# Fitting a minibinder to an acidic, partly aromatic surface

The site poses a mixed chemical problem. Glutamates and a few arginines lie beside aromatic and aliphatic patches, so a binder has to cover nonpolar surface without stranding charges away from water. The target is an Activator of Hsp90 ATPase homologue 1/2-like C-terminal domain-containing protein from the Terrabacteria group, and the binder has 67 residues and three helices. Every structure and outcome here is computed rather than measured.

Target sequence: MTVPDAIEREVQIAAPIDRVWALVSEPGWWINEGTIRPHKIEERDGGFAVTDEEHGEFLVRLVDSQEPHAISFGWLVNGDAENNSQNTDESNLVSTVTAFTLEEVDGGTRVRVVESGFATSDRAAEVRQRAYDENTEGWEIELKAAKSHLEGA

Starting binder: PTAMERRDAVLIRMWRLIDEIMEAGFEELVSRRGINLIMTSHGNGGISEEELIELVIKSLERNAAKQ

Structure prediction before any mutation:
Amino acid sequence: MTVPDAIEREVQIAAPIDRVWALVSEPGWWINEGTIRPHKIEERDGGFAVTDEEHGEFLVRLVDSQEPHAISFGWLVNGDAENNSQNTDESNLVSTVTAFTLEEVDGGTRVRVVESGFATSDRAAEVRQRAYDENTEGWEIELKAAKSHLEGA
Amino acid sequence: PTAMERRDAVLIRMWRLIDEIMEAGFEELVSRRGINLIMTSHGNGGISEEELIELVIKSLERNAAKQ
Repeated sequence: MTVPDAIEREVQIAAPIDRVWALVSEPGWWINEGTIRPHKIEERDGGFAVTDEEHGEFLVRLVDSQEPHAISFGWLVNGDAENNSQNTDESNLVSTVTAFTLEEVDGGTRVRVVESGFATSDRAAEVRQRAYDENTEGWEIELKAAKSHLEGA
Repeated sequence: PTAMERRDAVLIRMWRLIDEIMEAGFEELVSRRGINLIMTSHGNGGISEEELIELVIKSLERNAAKQ
């Protein structure tokens, strides 16, 4: 049995698309335990260092951005900068890519998240399946957190 | 074994320990979302195995302090 390659979840938030974009475009906004909170964000070569006071530093790469409709991120798999290969194709990366898309709808904004890449690595099957399962629950939690945050202001 | 295979083995063992804690009736010590963040983001690399384990322990301690 193979793990699905992608998680897809969505939520409708009663807020204008530009307000939703301000949250969703922040690198690492989902790094919390279900309640939106501020992070220290520092630019680094190739991405952002996002520091959460409880969980430490996460290296997040901006993959693509088309304001205010789409933004996608990946995790940087940290290696020694001197040892990083310039010519690393996608098969050498183990990070999933997380894409957020925003669409204006009657009454607010629809936010869809797609995290993909679970089936395309050489990680142990058990590791891939667990990550898929835990992150599925995680996106349900985080989309609800975004909805609560944006609708409460 | 490759570095990635060793990392996977550590993740498998850590998840097993977390599952055992919850099965033994100590589920209040476990922040599922917090453990998820540690295991699925840092678990891909970027920090040492020792640092990963330390973050998990700190998560458990933080939840224990809330009791």

Each mutant is made from the incumbent, the best design so far. Mutations are always in the binder.

## Charged and polar contacts

The first mutant combines R33→L and G46→A. Binder R33 forms a salt bridge with target E142, hydrogen-bonds to the target backbone at W30 and N32, and lies against target E33, G138 and I141. Binder G46 grazes target N78. Predicted affinity falls sharply, and no reliable pose emerges. Leucine cannot make arginine's polar bonds, a plausible cause, although the glycine change may contribute.

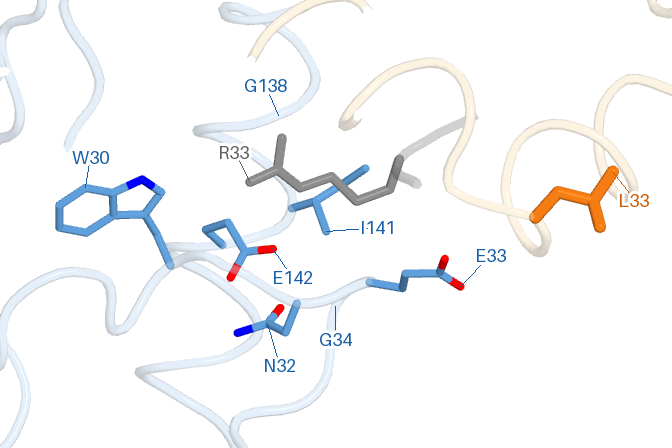
R33→L on the incumbent's pose near target W30, N32 and E142, with the old side chain gray, the new one orange and target residues blue. Only one of the repeated predictions is pictured each time, with dashes for its possible hydrogen bonds; a bond that most other predictions lack is treated as absent in the text.

Next come I12→M and N36→D. Binder I12 rests on target E126 and V127, and binder N36 on target E134. The computed call is strongly unfavorable. The binder cannot be placed confidently, perhaps because the new aspartate repels that glutamate.

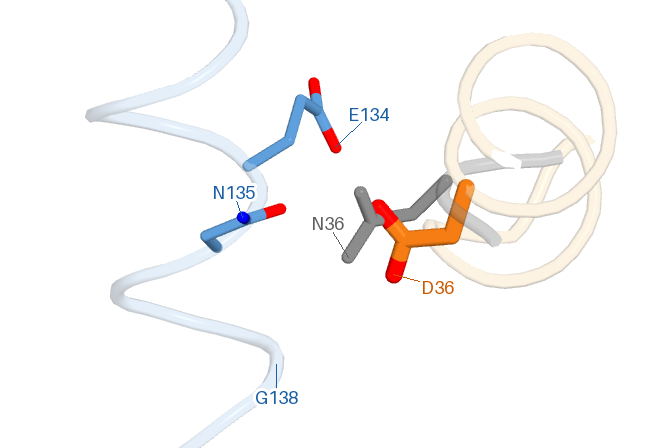
N36→D on the incumbent's pose, near target E134, N135 and G138.

D8→A is paired with R33→L, which again replaces the partner of target E142. Binder D8 forms a salt bridge with target R123, bonds to the backbone of target A124 and touches target V127. It would seem that predicted affinity ends up much lower. The pose is unresolved, and losing salt bridges on both helices may be why.

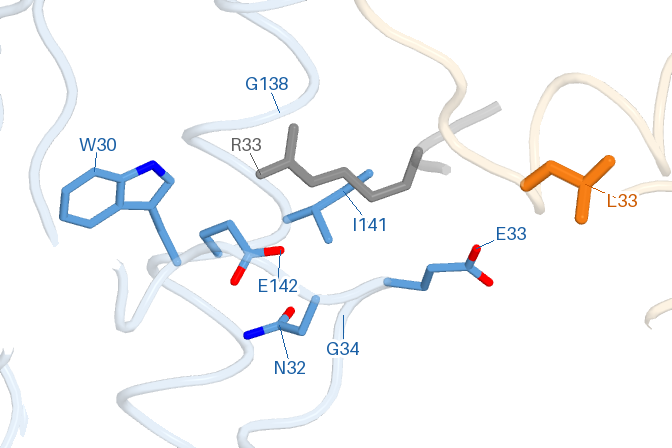
R33→L overlaid on the incumbent, beside target E33, I141 and E142.

N44→W and L55→F introduce aromatic rings. Binder N44 hydrogen-bonds to target R123, while binder L55 only brushes target H55. Per the model, recognition is probably badly impaired. No dependable pose results; tryptophan may be too large for the asparagine's place.

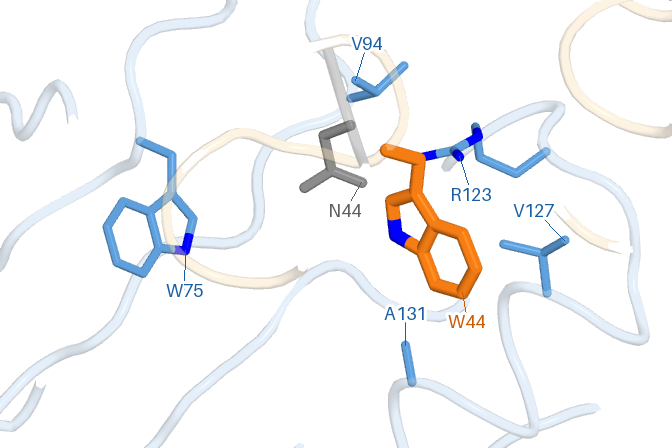
N44→W on the incumbent's pose, among target W75, R123 and V127.

## Along the binder's first helix

P1→M and A9→E alter positions with no lasting target contact. In summary, the prediction is an improvement, and this mutant becomes the incumbent. Neither new residue engages the target steadily, so the contacts do not explain the gain.

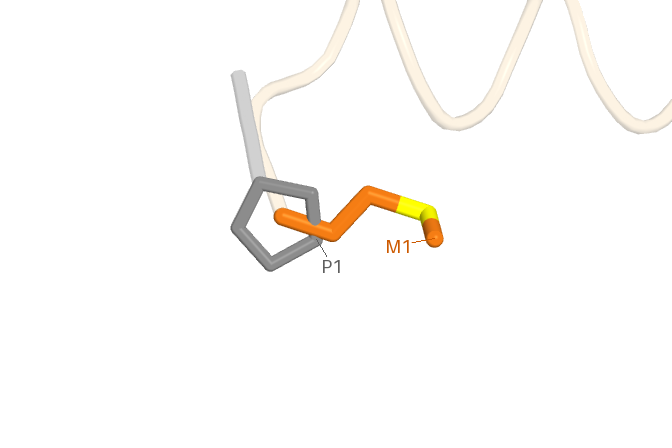
P1→M, with no target residue close enough to draw.

W15→E comes with L55→S. Binder W15 lies across target R130 and E134, and binder L55 skims target E54 and H55. Modelled affinity drops steeply, leaving no trustworthy pose. Glutamate probably sacrifices the ring's packing while bringing negative charge toward target E134.

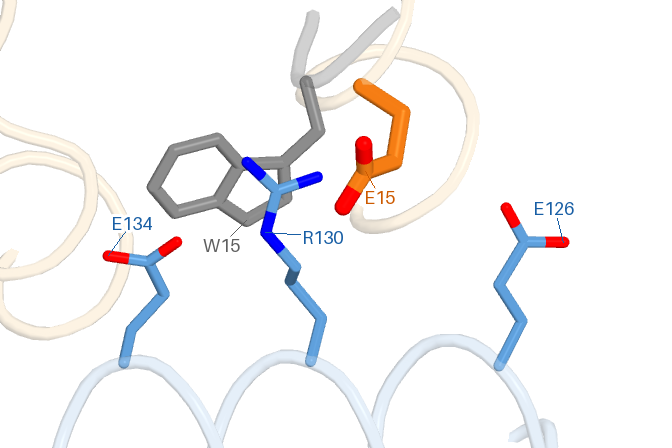
W15→E on the incumbent's pose, near target E126, R130 and E134.

D8→I replaces the charged partner of target R123, and H42→F replaces a histidine that bonds to the backbone of target H55 and touches target F58. The predicted effect on binding is favorable, and both mutations are carried forward. Binder I8 still meets target R123 and V127, but binder F42 has no stable contact. The pose shifts: binder L37 and T40 reach target F58, and binder S41 bonds to the backbone of target E57, while T40 leaves target A131 and N135. Better coverage of the aromatic patch may outweigh the lost bonds, though neither mutation can be credited alone.

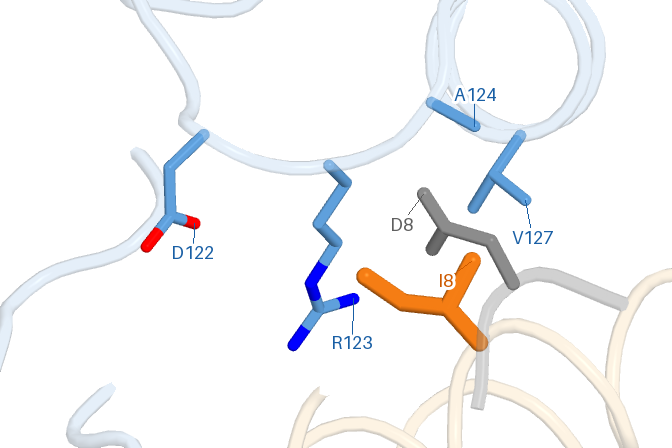
D8→I beside target R123, A124 and V127.

The next pair is D19→Y and N44→F. Binder D19 forms a salt bridge with target R130; binder N44 now touches target V77 and bonds to target N78 and R123. The computed interface is likely far worse than the incumbent's. Without a credible pose, the lost bridge and a bulky ring at binder position 44 both remain suspects.

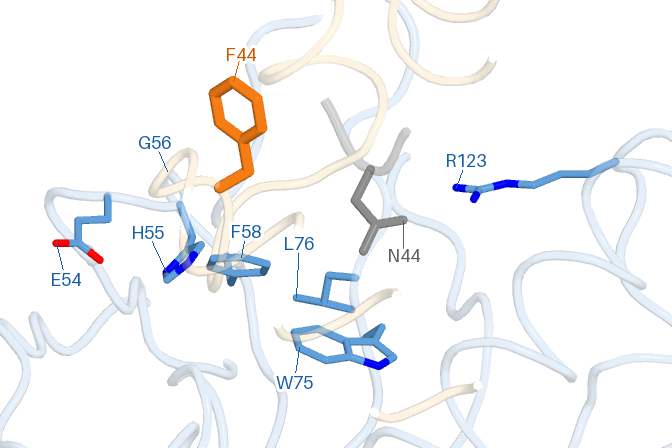
N44→F on the incumbent's pose, near target F58, W75 and R123.

M4→I accompanies S41→H. Binder M4 lightly touches target V77 and R123, while binder S41 bonds to the backbone of target E57 and contacts target F58. The pair appears to leave predicted affinity lower. The histidine keeps serine's contacts, but the pose moves and binder I4 meets target E90 and S91. Binder I12, R33 and L37 lose their packing against target V127, I141 and F58, respectively, which may cost more than the new contacts repay.

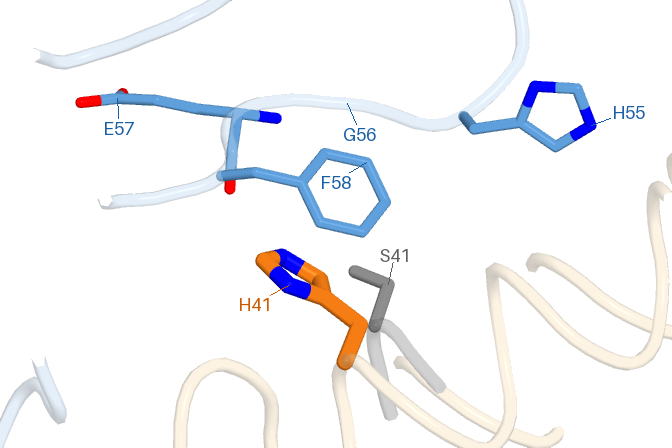
S41→H beside target H55, E57 and F58.

## Around the second helix and its adjoining loop

G34→A and I47→F both add bulk. Binder G34 sits just within reach of target E33 and H55, and binder I47 leans on target G56. The model suggests severely impaired recognition. It offers no convincing pose, and crowding at either position is possible.

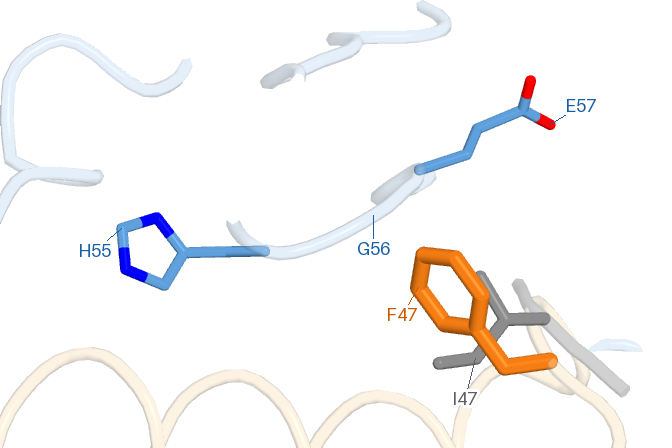
I47→F on the incumbent's pose, near target H55, G56 and E57.

R32→D is tried with G45→A. Binder R32 forms a salt bridge with target E134 despite the nearby positive charge of target R130, and binder G45 grazes target N78. Overall, this is a large predicted setback, with no settled pose. Reversing the charge probably turns attraction to the glutamate into repulsion.

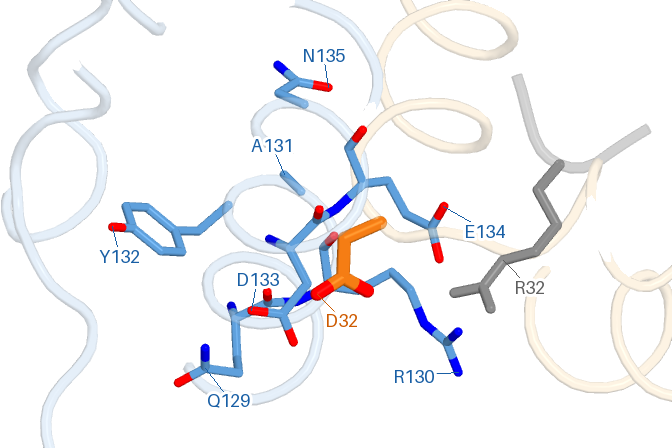
R32→D on the incumbent's pose, near target R130, D133 and E134.

D19→L changes the partner of target R130, while I38→F enlarges a residue resting on target H55. Expected affinity decreases greatly. Both replacements touch the same partners, but the salt bridge is gone and the pose shifts. Binder G43, N44 and I47 lose contacts with target R123, V77 and G56, respectively, suggesting that the damage spreads beyond the mutated sites.

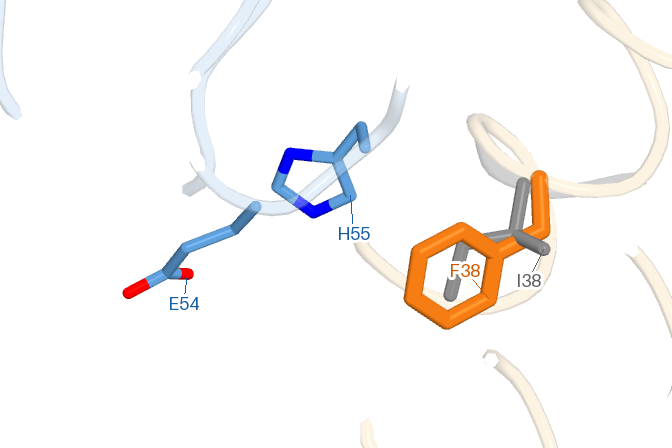
I38→F beside target E54 and H55.

D19→Y, opposite target R130, now joins L55→R, at a leucine lying against target H55. The modelled verdict on binding is strongly unfavorable. Tyrosine hydrogen-bonds to target R130 and E134, and arginine to the backbone of target H55, yet the shifted pose loses binder R33's contact with target I141. Every mutant lacking binder D19 fares poorly, suggesting that its charge matters, although each carries another mutation.

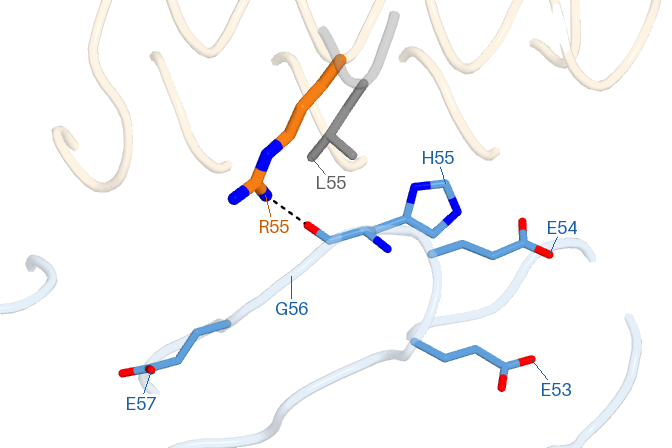
L55→R near target E53, E54 and H55.

## The target's strand edge and neighboring surfaces

I8→D restores aspartate where isoleucine touches target R123 and V127, and G46→R replaces a glycine that scarcely reaches target E57. The predicted interface is likely better than the incumbent's, and this mutant takes its place. Binder D8 regains its salt bridge and backbone bond. Binder R46 extends over target E57 and L59, bonding to target N92 and the backbone of target L76. A long hydrogen-bond donor seems to suit this strand surface, but either mutation could account for the gain.

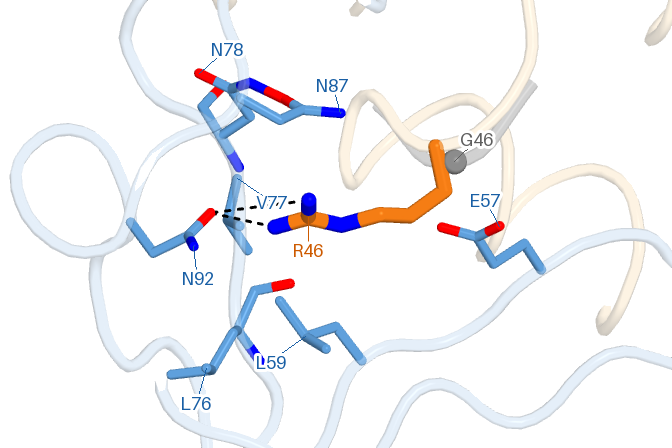
G46→R among target E57, L59, L76 and N92.

R6→E changes a residue without steady contacts, and L37→Q one nestled among target I31, N32, H55 and F58. Predicted affinity seems to stay about where it was, so the incumbent remains. Binder E6 finds no lasting partner, while binder Q37 touches target H55 and bonds to the target backbone at W30 and N32. Those bonds may compensate for reduced packing.

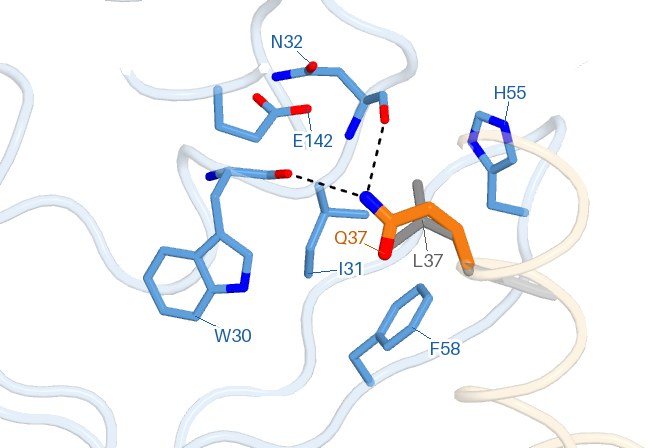
L37→Q among target W30, N32, H55 and F58.

W15→Y shrinks the ring on target R130 and E134, while R33→Q removes the charge facing target E142. Per the model, recognition probably remains intact, and the incumbent is kept. Tyrosine still covers target R130, glutamine hydrogen-bonds to target E142, and binder R32 gains packing against target E134 and E137. Set beside the leucine mutants, this suggests that binder position 33 needs hydrogen bonding more than charge.

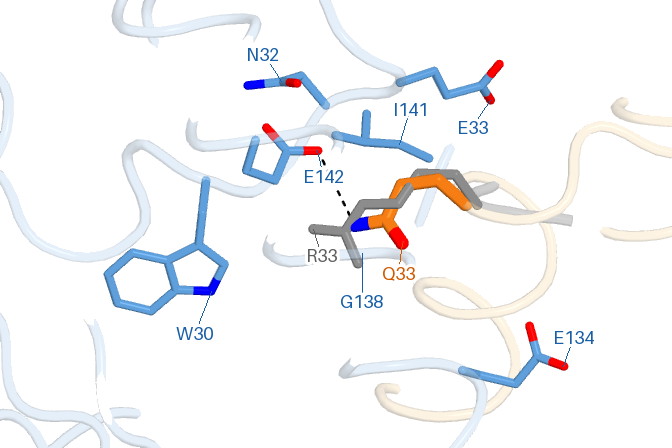
R33→Q near target W30, N32 and E142.

R7→N is combined with L55→Y. Binder R7 bonds to the backbone of target N78 but sits near the like-charged target R123; binder L55 skirts the target from E53 to G56. In sum, the predicted change is neutral, and neither mutation is kept. Asparagine only brushes target R123, while tyrosine settles against target E54, H55 and G56. Added packing and reduced repulsion may offset the lost bond and binder T40's lost contact with target W75.

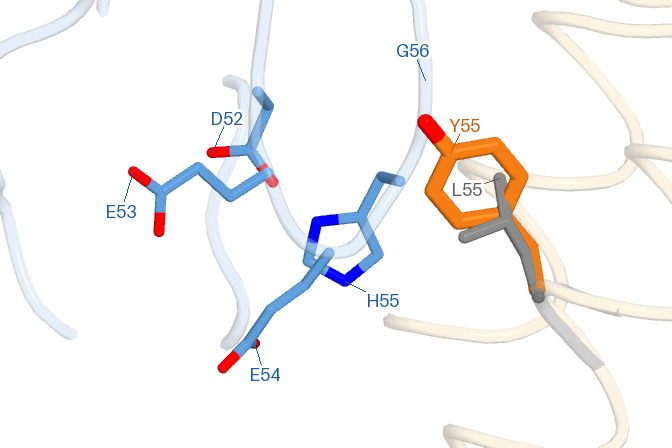
L55→Y beside target E54, H55 and G56.

## The whole interface

The best design carries P1→M, A9→E, H42→F and G46→R, with binder D8 restored. It is predicted to be far better than the start, and its interface is modelled with confidence.

Final binder: MTAMERRDEVLIRMWRLIDEIMEAGFEELVSRRGINLIMTSFGNGRISEEELIELVIKSLERNAAKQ

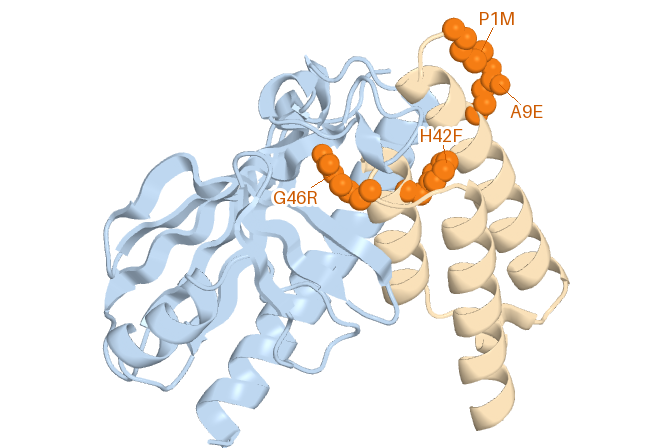
The final complex, with the target pale blue, the binder pale orange and side chains that differ from the start as orange spheres.

On the binder's first helix, the predictions favor nonpolar L11 and I12 against target V127, an aromatic ring at position 15, and aspartate at 19 opposite target R130. Binder position 8 accepts aspartate or isoleucine. On the second helix, they favor arginine at 32 facing target E134, arginine or glutamine at 33 facing target E142, and leucine or glutamine at 37. Binder T40 and S41 cover target F58, and binder R46 reaches the target's strands.

Because the mutations come in pairs, the cautions are inferences. The predictions argue against acids at binder positions 15, 32 and 36, all near target E134, against leucine at 33, and against giving up D19. They also favor keeping binder positions 34, 38, 44 and 47 at their original size, particularly by avoiding an aromatic ring at 44.